# Fitting a nanobody to a YdhG-like domain

How does a binder cover a greasy patch that has charged groups along its edges? Burying nonpolar side chains is favorable, but polar groups that lose their water need new partners. This site on a YdhG-like domain-containing protein from Cytophagia poses both problems at once.

Target sequence: MQSTKKTVDEILPDLPRREQVLVKRLRYLVLECLPFATEKLVYGVPFYSQNRLICFIWPPSISWGKKKESALEKGVTLGFCQGNLMANEDGILLAENRKQVYCIYFKTLKEVDDEKIKALLYEADMIDGTFRKKK

Starting nanobody: QVQLVESGGGMVQPGGSLRLSCAASGFTLSKYHMSWVRRAPGKGPEWVSTILFKGGLTSYADSVKGRFTISRDNAKNTLYLQMNSLKPEDTALYYCARYVGRYGVRRLGHWGQGTQVTVSS

Modelled complex:
């Protein structure tokens, strides 16, 4: 169902239960780590920005353009808009032929390792700070 | 073993300049985001500046912007902090730190012993 809603709180009840619990968990971690970021819906999903776009949470049931069965199988996406600048030592962030945006996927709450996700979010915040004007 | 050794601190009058060095061993400095952090007497750590591992991108705390410049020399495996227009408020023990990325649920993973900067009025 395409939504005309303006906030993340307004779209959450419409998500499938599995996606709703994951989105809520990831959103909690994002807001904790990025307390000054602006939360807005872009393409109907949560995006977070300060100096530039930082990250997004994309439930697979919300599509932009074409629906893909493979997207539903991957689960909820946490995407890092400047992922190519992140260290990615363990390769947990997947580029998948993208030059800038790197993603990680979650099918279950068990897959959400809070400490690892927080570390990624803190790094993304630090990277965003490099785009702030010097003078 | 990962090791960071800071040097170049000292006593200086307000308005003076110092250049801090951080010699890295046990790893390739240019493959990591690197930061300067300072600790004033009786205070917790304060982030000063970060340089990303690529892109030539840097960031600074508002309190030092325009006065401090972070840089690195990859051939010498060394990080620098050029500090100009020093103020008494800049008095602190200065550390360089390697950003550990996903391993570091703490803000910074590895620290040197620090180098003291004292700006006397």
């Amino acid at each position: 169902m395409q939504s005309t809603k303006k906030t993340v709180d307004e779209i959450l009840p419409d998500l499938p239960r599995r996606e709703q619990v994951l989105v809520k968990r990831l959103r909690y971690l994002v807001l904790e780590c990025l307390p000054f970021a602006t939360e807005k819906l872009v393409y109907g999903v949560p995006f977070y920005s300060q100096n530039r776009l930082i990250c997004f949470i994309w439930p697979p049931s919300i599509s932009w353009g074409k629906k893909k069965e493979s997207a539903l199988e991957k689960g909820v996406t946490l995407g890092f808009c400047q992922g190519n600048l992140m260290a990615n030592e363990d390769g947990i962030l997947l580029a998948e032929n993208r030059k800038q945006v790197y993603c990680i996927y979650f099918k279950t709450l068990k897959e959400v390792d809070d400490e690892k996700i927080k570390a990624l979010l803190y790094e993304a915040d630090m990277i965003d700070g490099t785009f702030r004007k010097k003078k | 073993q990962v090791q960071l050794v800071e040097s170049g601190g000292g006593m200086v009058q307000p308005g003076g300049s110092l250049r801090l060095s951080c010699a890295a061993s046990g790893f390739t400095l240019s493959k990591y985001h690197m930061s300067w952090v300072r600790r004033a007497p009786g205070k917790g750590p304060e982030w000063v500046s970060t340089i990303l591992f690529k892109g030539g991108l840097t960031s600074y705390a508002d309190s030092v912007k325009g006065r401090f410049t972070i840089s690195r020399d990859n051939a010498k495996n060394t990080l620098y902090l050029q500090m100009n227009s020093l103020k008494p408020e800049d008095t602190a023990l200065y550390y360089c730190a390697r950003y550990v990325g996903r391993y570091g649920v703490r803000r910074l993973g590895h620290w040197g012993q620090g180098t003291q900067v004292t700006v006397s009025s």

Numbering is sequential along each chain and follows no antibody scheme. All structures and outcomes here come from computational predictions assessed at the interface, and none is measured.

The target's helices present nonpolar Leu85, Met126, Ile127 and Phe131 alongside acidic Glu123 and Asp125. The nanobody meets the site mainly with its variable loops, CDR1, CDR2 and CDR3. Each mutant is made from the best design so far, called the reference, and compared with it.

## 1. L52T and L57M

Both changes fall in CDR2, where Leu52 rests against the target's Met126, Ile127 and Thr130, and Leu57 against its Thr130 and Phe131. Predicted binding is much weaker, and the starting design remains the reference.

The mutant cannot be placed reliably on the target. Threonine is shorter and more polar than leucine and may cover the patch poorly, although the methionine could also contribute.

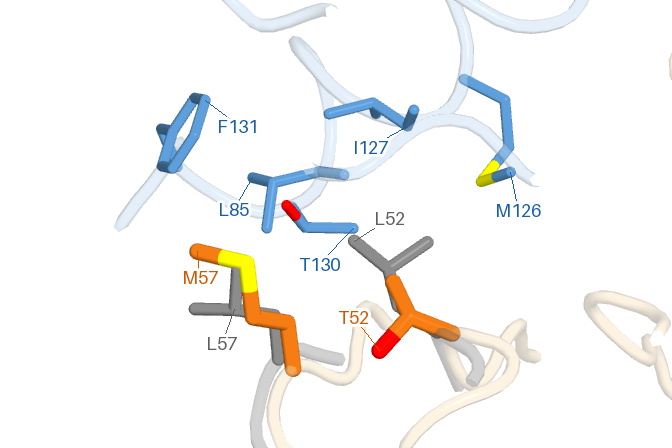
L52T and L57M near target Met126, Ile127, Thr130 and Phe131, with old side chains gray, new ones orange and target residues blue. Here and below, any dashes link polar atoms that lie close in one sampled model; the text goes by what most predictions agree on, which may be fewer bonds.

## 2. L52Y and Y99F

Binder Leu52 becomes a bulky aromatic, while CDR3's Tyr99, which touches target Glu123 and Met126, loses its hydroxyl. The pair underperforms badly in silico and is dropped.

No dependable complex emerges. Tyrosine may crowd the space that leucine fills, or the lost hydroxyl may matter.

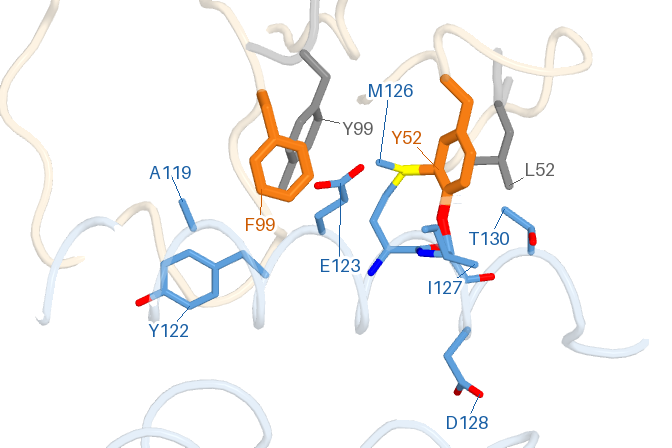
L52Y and Y99F with target Glu123, Met126, Ile127 and Thr130.

## 3. K54W

Lys54 in CDR2 hydrogen-bonds to the backbone of target Asn84 and lies along target Leu85. With tryptophan here, predicted binding is far weaker, so lysine stays.

The binding geometry becomes uncertain, but this time a single change is responsible. A rigid ring probably cannot mimic a flexible chain with a hydrogen-bond donor at its tip.

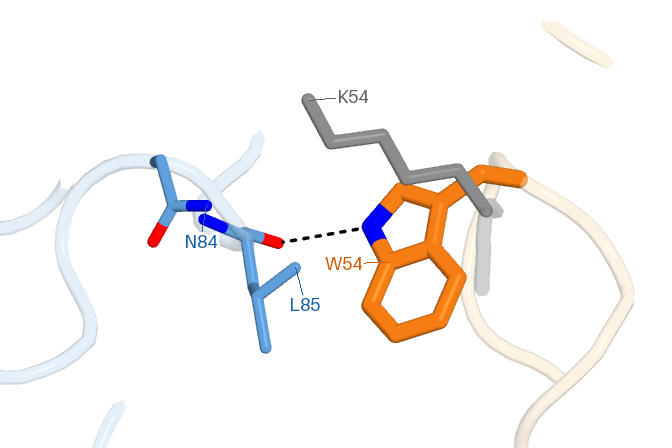
K54W beside target Asn84 and Leu85.

## 4. F53H

CDR2's Phe53 leans on target Leu85 and Met86. The histidine mutant underperforms in silico and is set aside.

His53 forms a hydrogen bond to the backbone of target Leu85 and touches target Ala87. That bond apparently fails to repay the lost nonpolar contact, perhaps because both partners could already bond to water.

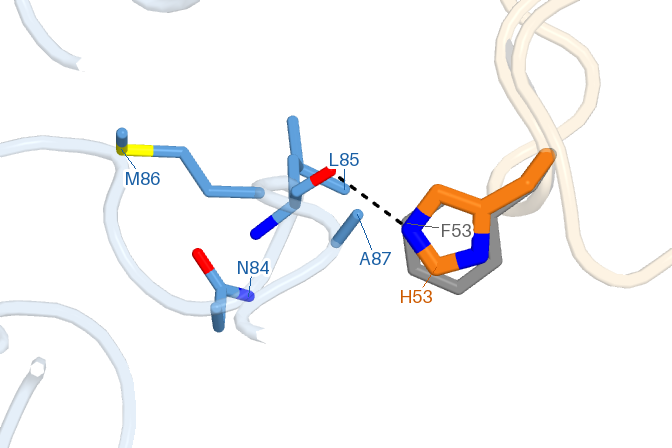
F53H with target Leu85, Met86 and Ala87.

## 5. G55R and V105L

Neither Gly55 in CDR2 nor Val105 in CDR3 has a consistent contact with the target. Predicted binding is weaker after these changes, and the reference stands.

Arg55 only grazes target Leu85, and Leu105 finds no partner. The contacts do not explain the loss.

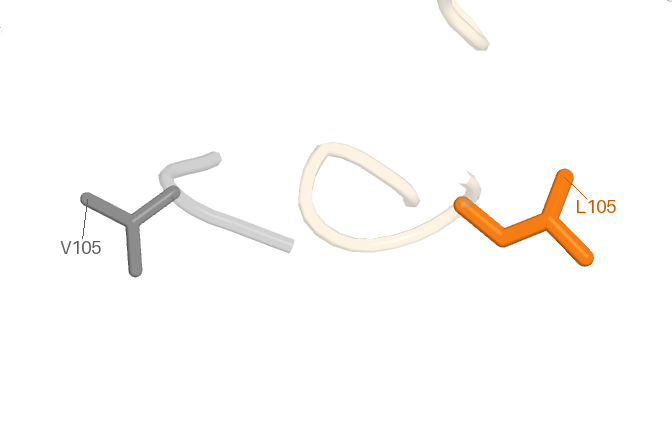
V105L, with the old binder overlaid on the new pose and no target residue near enough to draw.

## 6. K54Q and R102S

Glutamine replaces the binder lysine that bonds to target Asn84, and serine replaces CDR3's Arg102, which has no lasting contact. This mutant underperforms in silico and is not kept.

Its placement is unreliable. Glutamine can donate hydrogen bonds but is shorter and uncharged, so a need for lysine would fit both this result and K54W. An effect of R102S cannot be excluded.

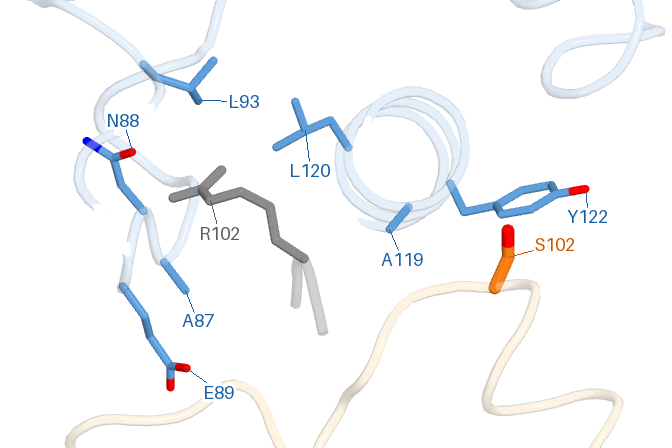
R102S overlaid on the reference pose, with target Glu89, Ala119 and Tyr122.

## 7. V105K

Binder Val105, which makes no regular contact, now becomes lysine. Predicted binding is stronger, and this mutant becomes the reference.

Lys105 has no steady partner either, so no direct contact accounts for the gain. A positive charge may suit the acidic part of the site, or lysine may simply be better suited to an exposed position.

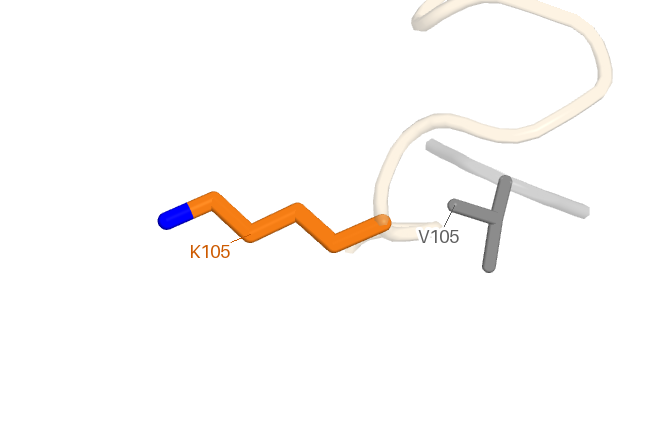
V105K, with the old binder overlaid on the new pose and no target residue within drawing range.

## 8. H33I, L57W and G104Y

In the new reference, CDR1's His33 hydrogen-bonds to target Glu123 and touches target Met126. Binder Leu57 meets target Leu85 and Thr130, while CDR3's Gly104 skims target Ala119. The triple mutant underperforms by a wide margin in silico and is discarded.

The model gives no trustworthy arrangement. Isoleucine cannot hydrogen-bond to the glutamate, and the large new rings may crowd the interface, but these effects cannot be separated.

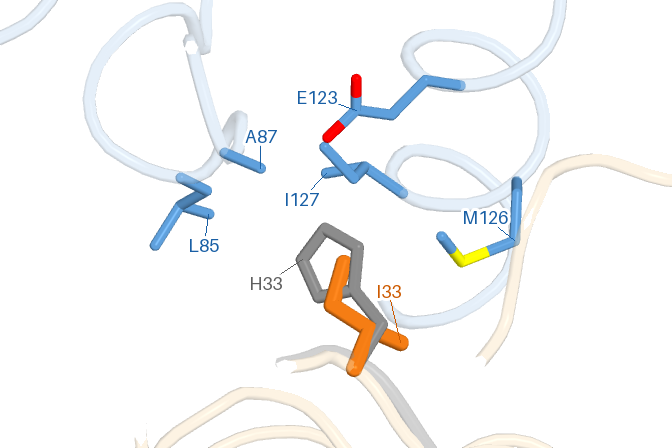
H33I overlaid on the reference pose, with target Leu85, Glu123 and Met126.

## 9. R102I and Y103F

Within CDR3, Arg102 has no stable partner and Tyr103 lies against target Tyr122. Predicted binding is essentially unchanged by the two changes, so the reference is retained.

Ile102 now contacts target Tyr122, while Phe103 only brushes target Ala119. One contact seems to have been traded for a comparable one.

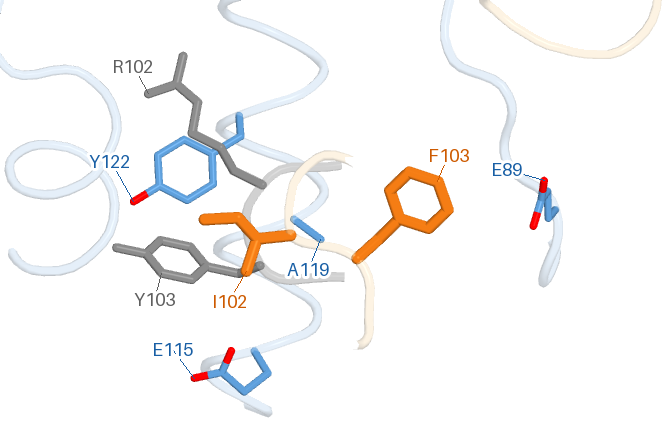
R102I and Y103F near target Ala119 and Tyr122, with the old binder overlaid on the new pose.

## 10. R106H

Arg106 in CDR3 does not engage the target consistently. With histidine, the design performs about equally in silico, and the change is not adopted.

His106 also lacks a partner, which suggests that this side chain contributes little to the interface.

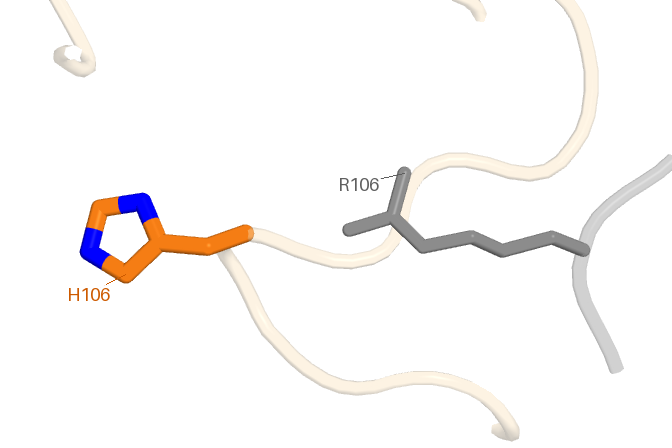
R106H, with the old binder overlaid on the new pose and no target residue close enough to show.

## 11. H33R and R102I

Binder His33, the partner of target Glu123 and Met126, becomes arginine, and the unengaged Arg102 becomes isoleucine. Predicted binding is much weaker, and neither change is kept.

No reliable complex is found. Because R102I is tolerated in mutant 9, suspicion falls on H33R, though it is not tested alone. Arginine complements glutamate in charge but may be too long for this space.

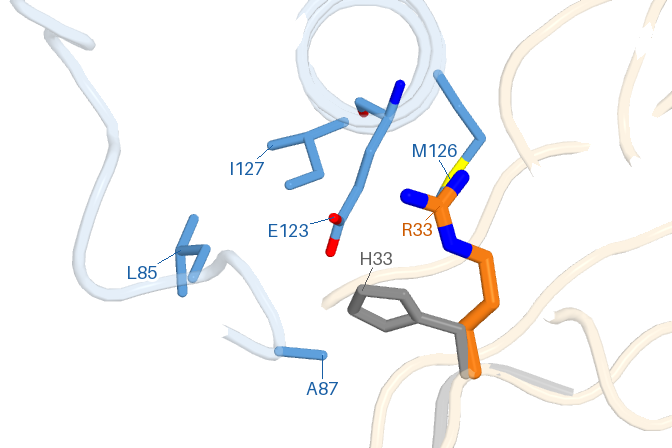
H33R overlaid on the reference pose, with target Glu123, Met126 and Ile127.

## 12. G101A and R107G

Gly101 and Arg107 both sit in CDR3 without a persistent target contact. The mutant greatly outperforms the reference in silico and replaces it.

Ala101 settles against target Ala119. Elsewhere, binder Leu52 reaches target Leu85, and the Lys105 inherited from mutant 7 forms a salt bridge with target Asp125. Glycine allows unusual backbone angles, so removing one and adding another may reshape the loop. Neither change can take the credit alone.

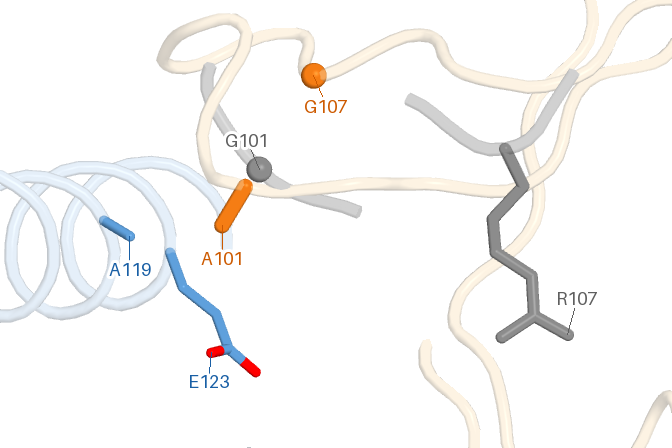
G101A and R107G with target Ala119 and Glu123.

## 13. G55R, V100D and R106H

None of the old residues, Gly55 in CDR2 or Val100 and Arg106 in CDR3, holds a steady contact. Predicted binding is stronger, and all three changes enter the reference.

Arg55 lightly touches target Leu85, while Asp100 and His106 remain unengaged. Binder Thr50 gains contact with target Met126, and binder Phe53 loses contact with target Leu85. These small shifts do not clearly explain the gain. G55R also appears in the underperforming mutant 5, a reminder that a group's result need not apply to each member.

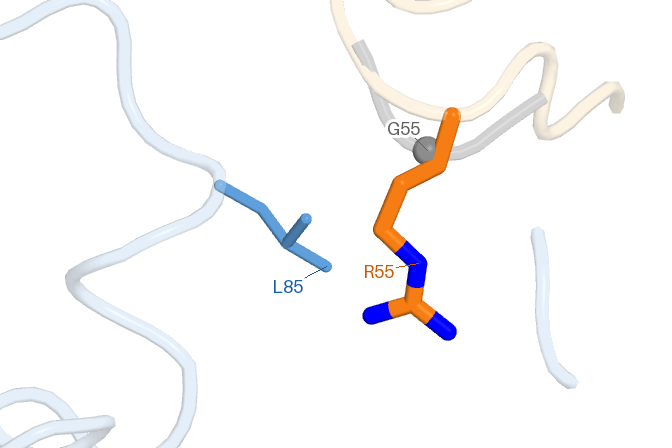
G55R beside target Leu85.

## 14. R102M

In this reference, binder Arg102 just reaches target Ala119. Changing it to methionine makes predicted binding far weaker, so arginine stays.

Met102 sits more fully against target Ala119, so added contact is no guide here. The charge may matter in this version of CDR3, although its removal is tolerated in the different background of mutant 9.

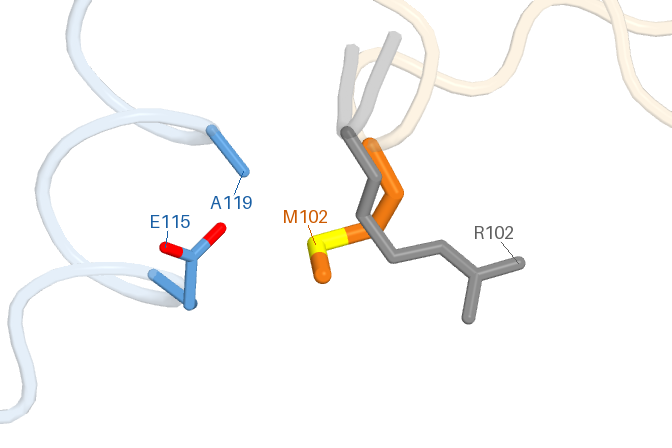
R102M with target Glu115 and Ala119.

## 15. L52M and Y99M

Binder Leu52 covers target Met126, Ile127 and Thr130, while binder Tyr99 meets target Glu123 and Met126. The double methionine mutant underperforms severely in silico and is rejected.

It has no well-defined position on the target. Methionine is nonpolar but flexible, so the branched shape of leucine, the ring of tyrosine or both probably matter.

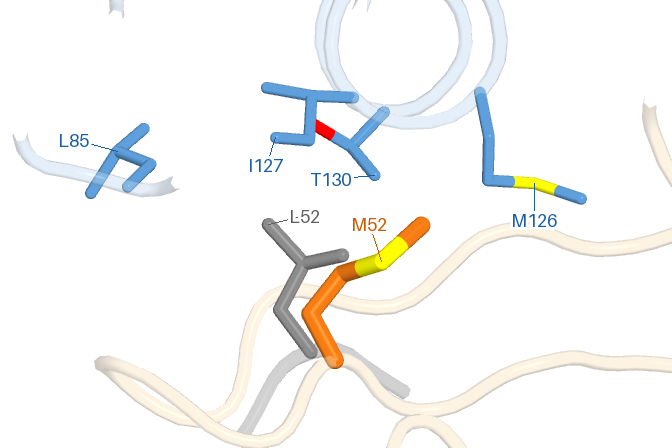
L52M with target Leu85, Met126, Ile127 and Thr130.

## What this target wants from a binder

The best design is mutant 13, which carries G55R, V100D, G101A, V105K, R106H and R107G. Its interface is modelled with confidence, and its predicted binding is far stronger than that of the starting nanobody.

Final sequence: QVQLVESGGGMVQPGGSLRLSCAASGFTLSKYHMSWVRRAPGKGPEWVSTILFKRGLTSYADSVKGRFTISRDNAKNTLYLQMNSLKPEDTALYYCARYDARYGKHGLGHWGQGTQVTVSS

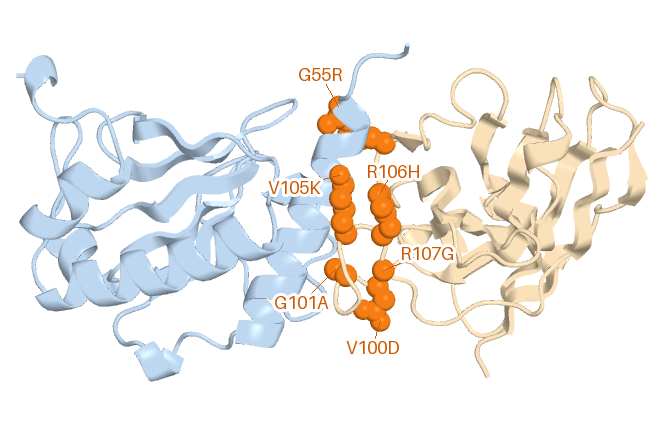
The final complex, with the target pale blue, the binder pale orange and side chains that differ from the start as orange spheres.

The predictions favor preserving the original core. On the binder, that means leucines at 52 and 57 over the target's nonpolar helical surface, and Tyr99 against target Glu123 and Met126. It also means a nonpolar ring at 53, a compact hydrogen-bonding histidine at 33 for target Glu123, and a slender lysine at 54 for the backbone of target Asn84. The framework's Asp62, never varied, pairs with target Arg132.

Around that core, the predictions favor a CDR3 with a small Ala101 against target Ala119, accompanied by Gly107, and with Lys105 reaching target Asp125. In this loop, Arg102 is best retained.

They disfavor a bulky ring at binder position 54, a more polar one at 53, and methionine at 102. Every mutant that alters binder position 33, 52, 57 or 99 also has much weaker predicted binding, although those changes are tested only in combination.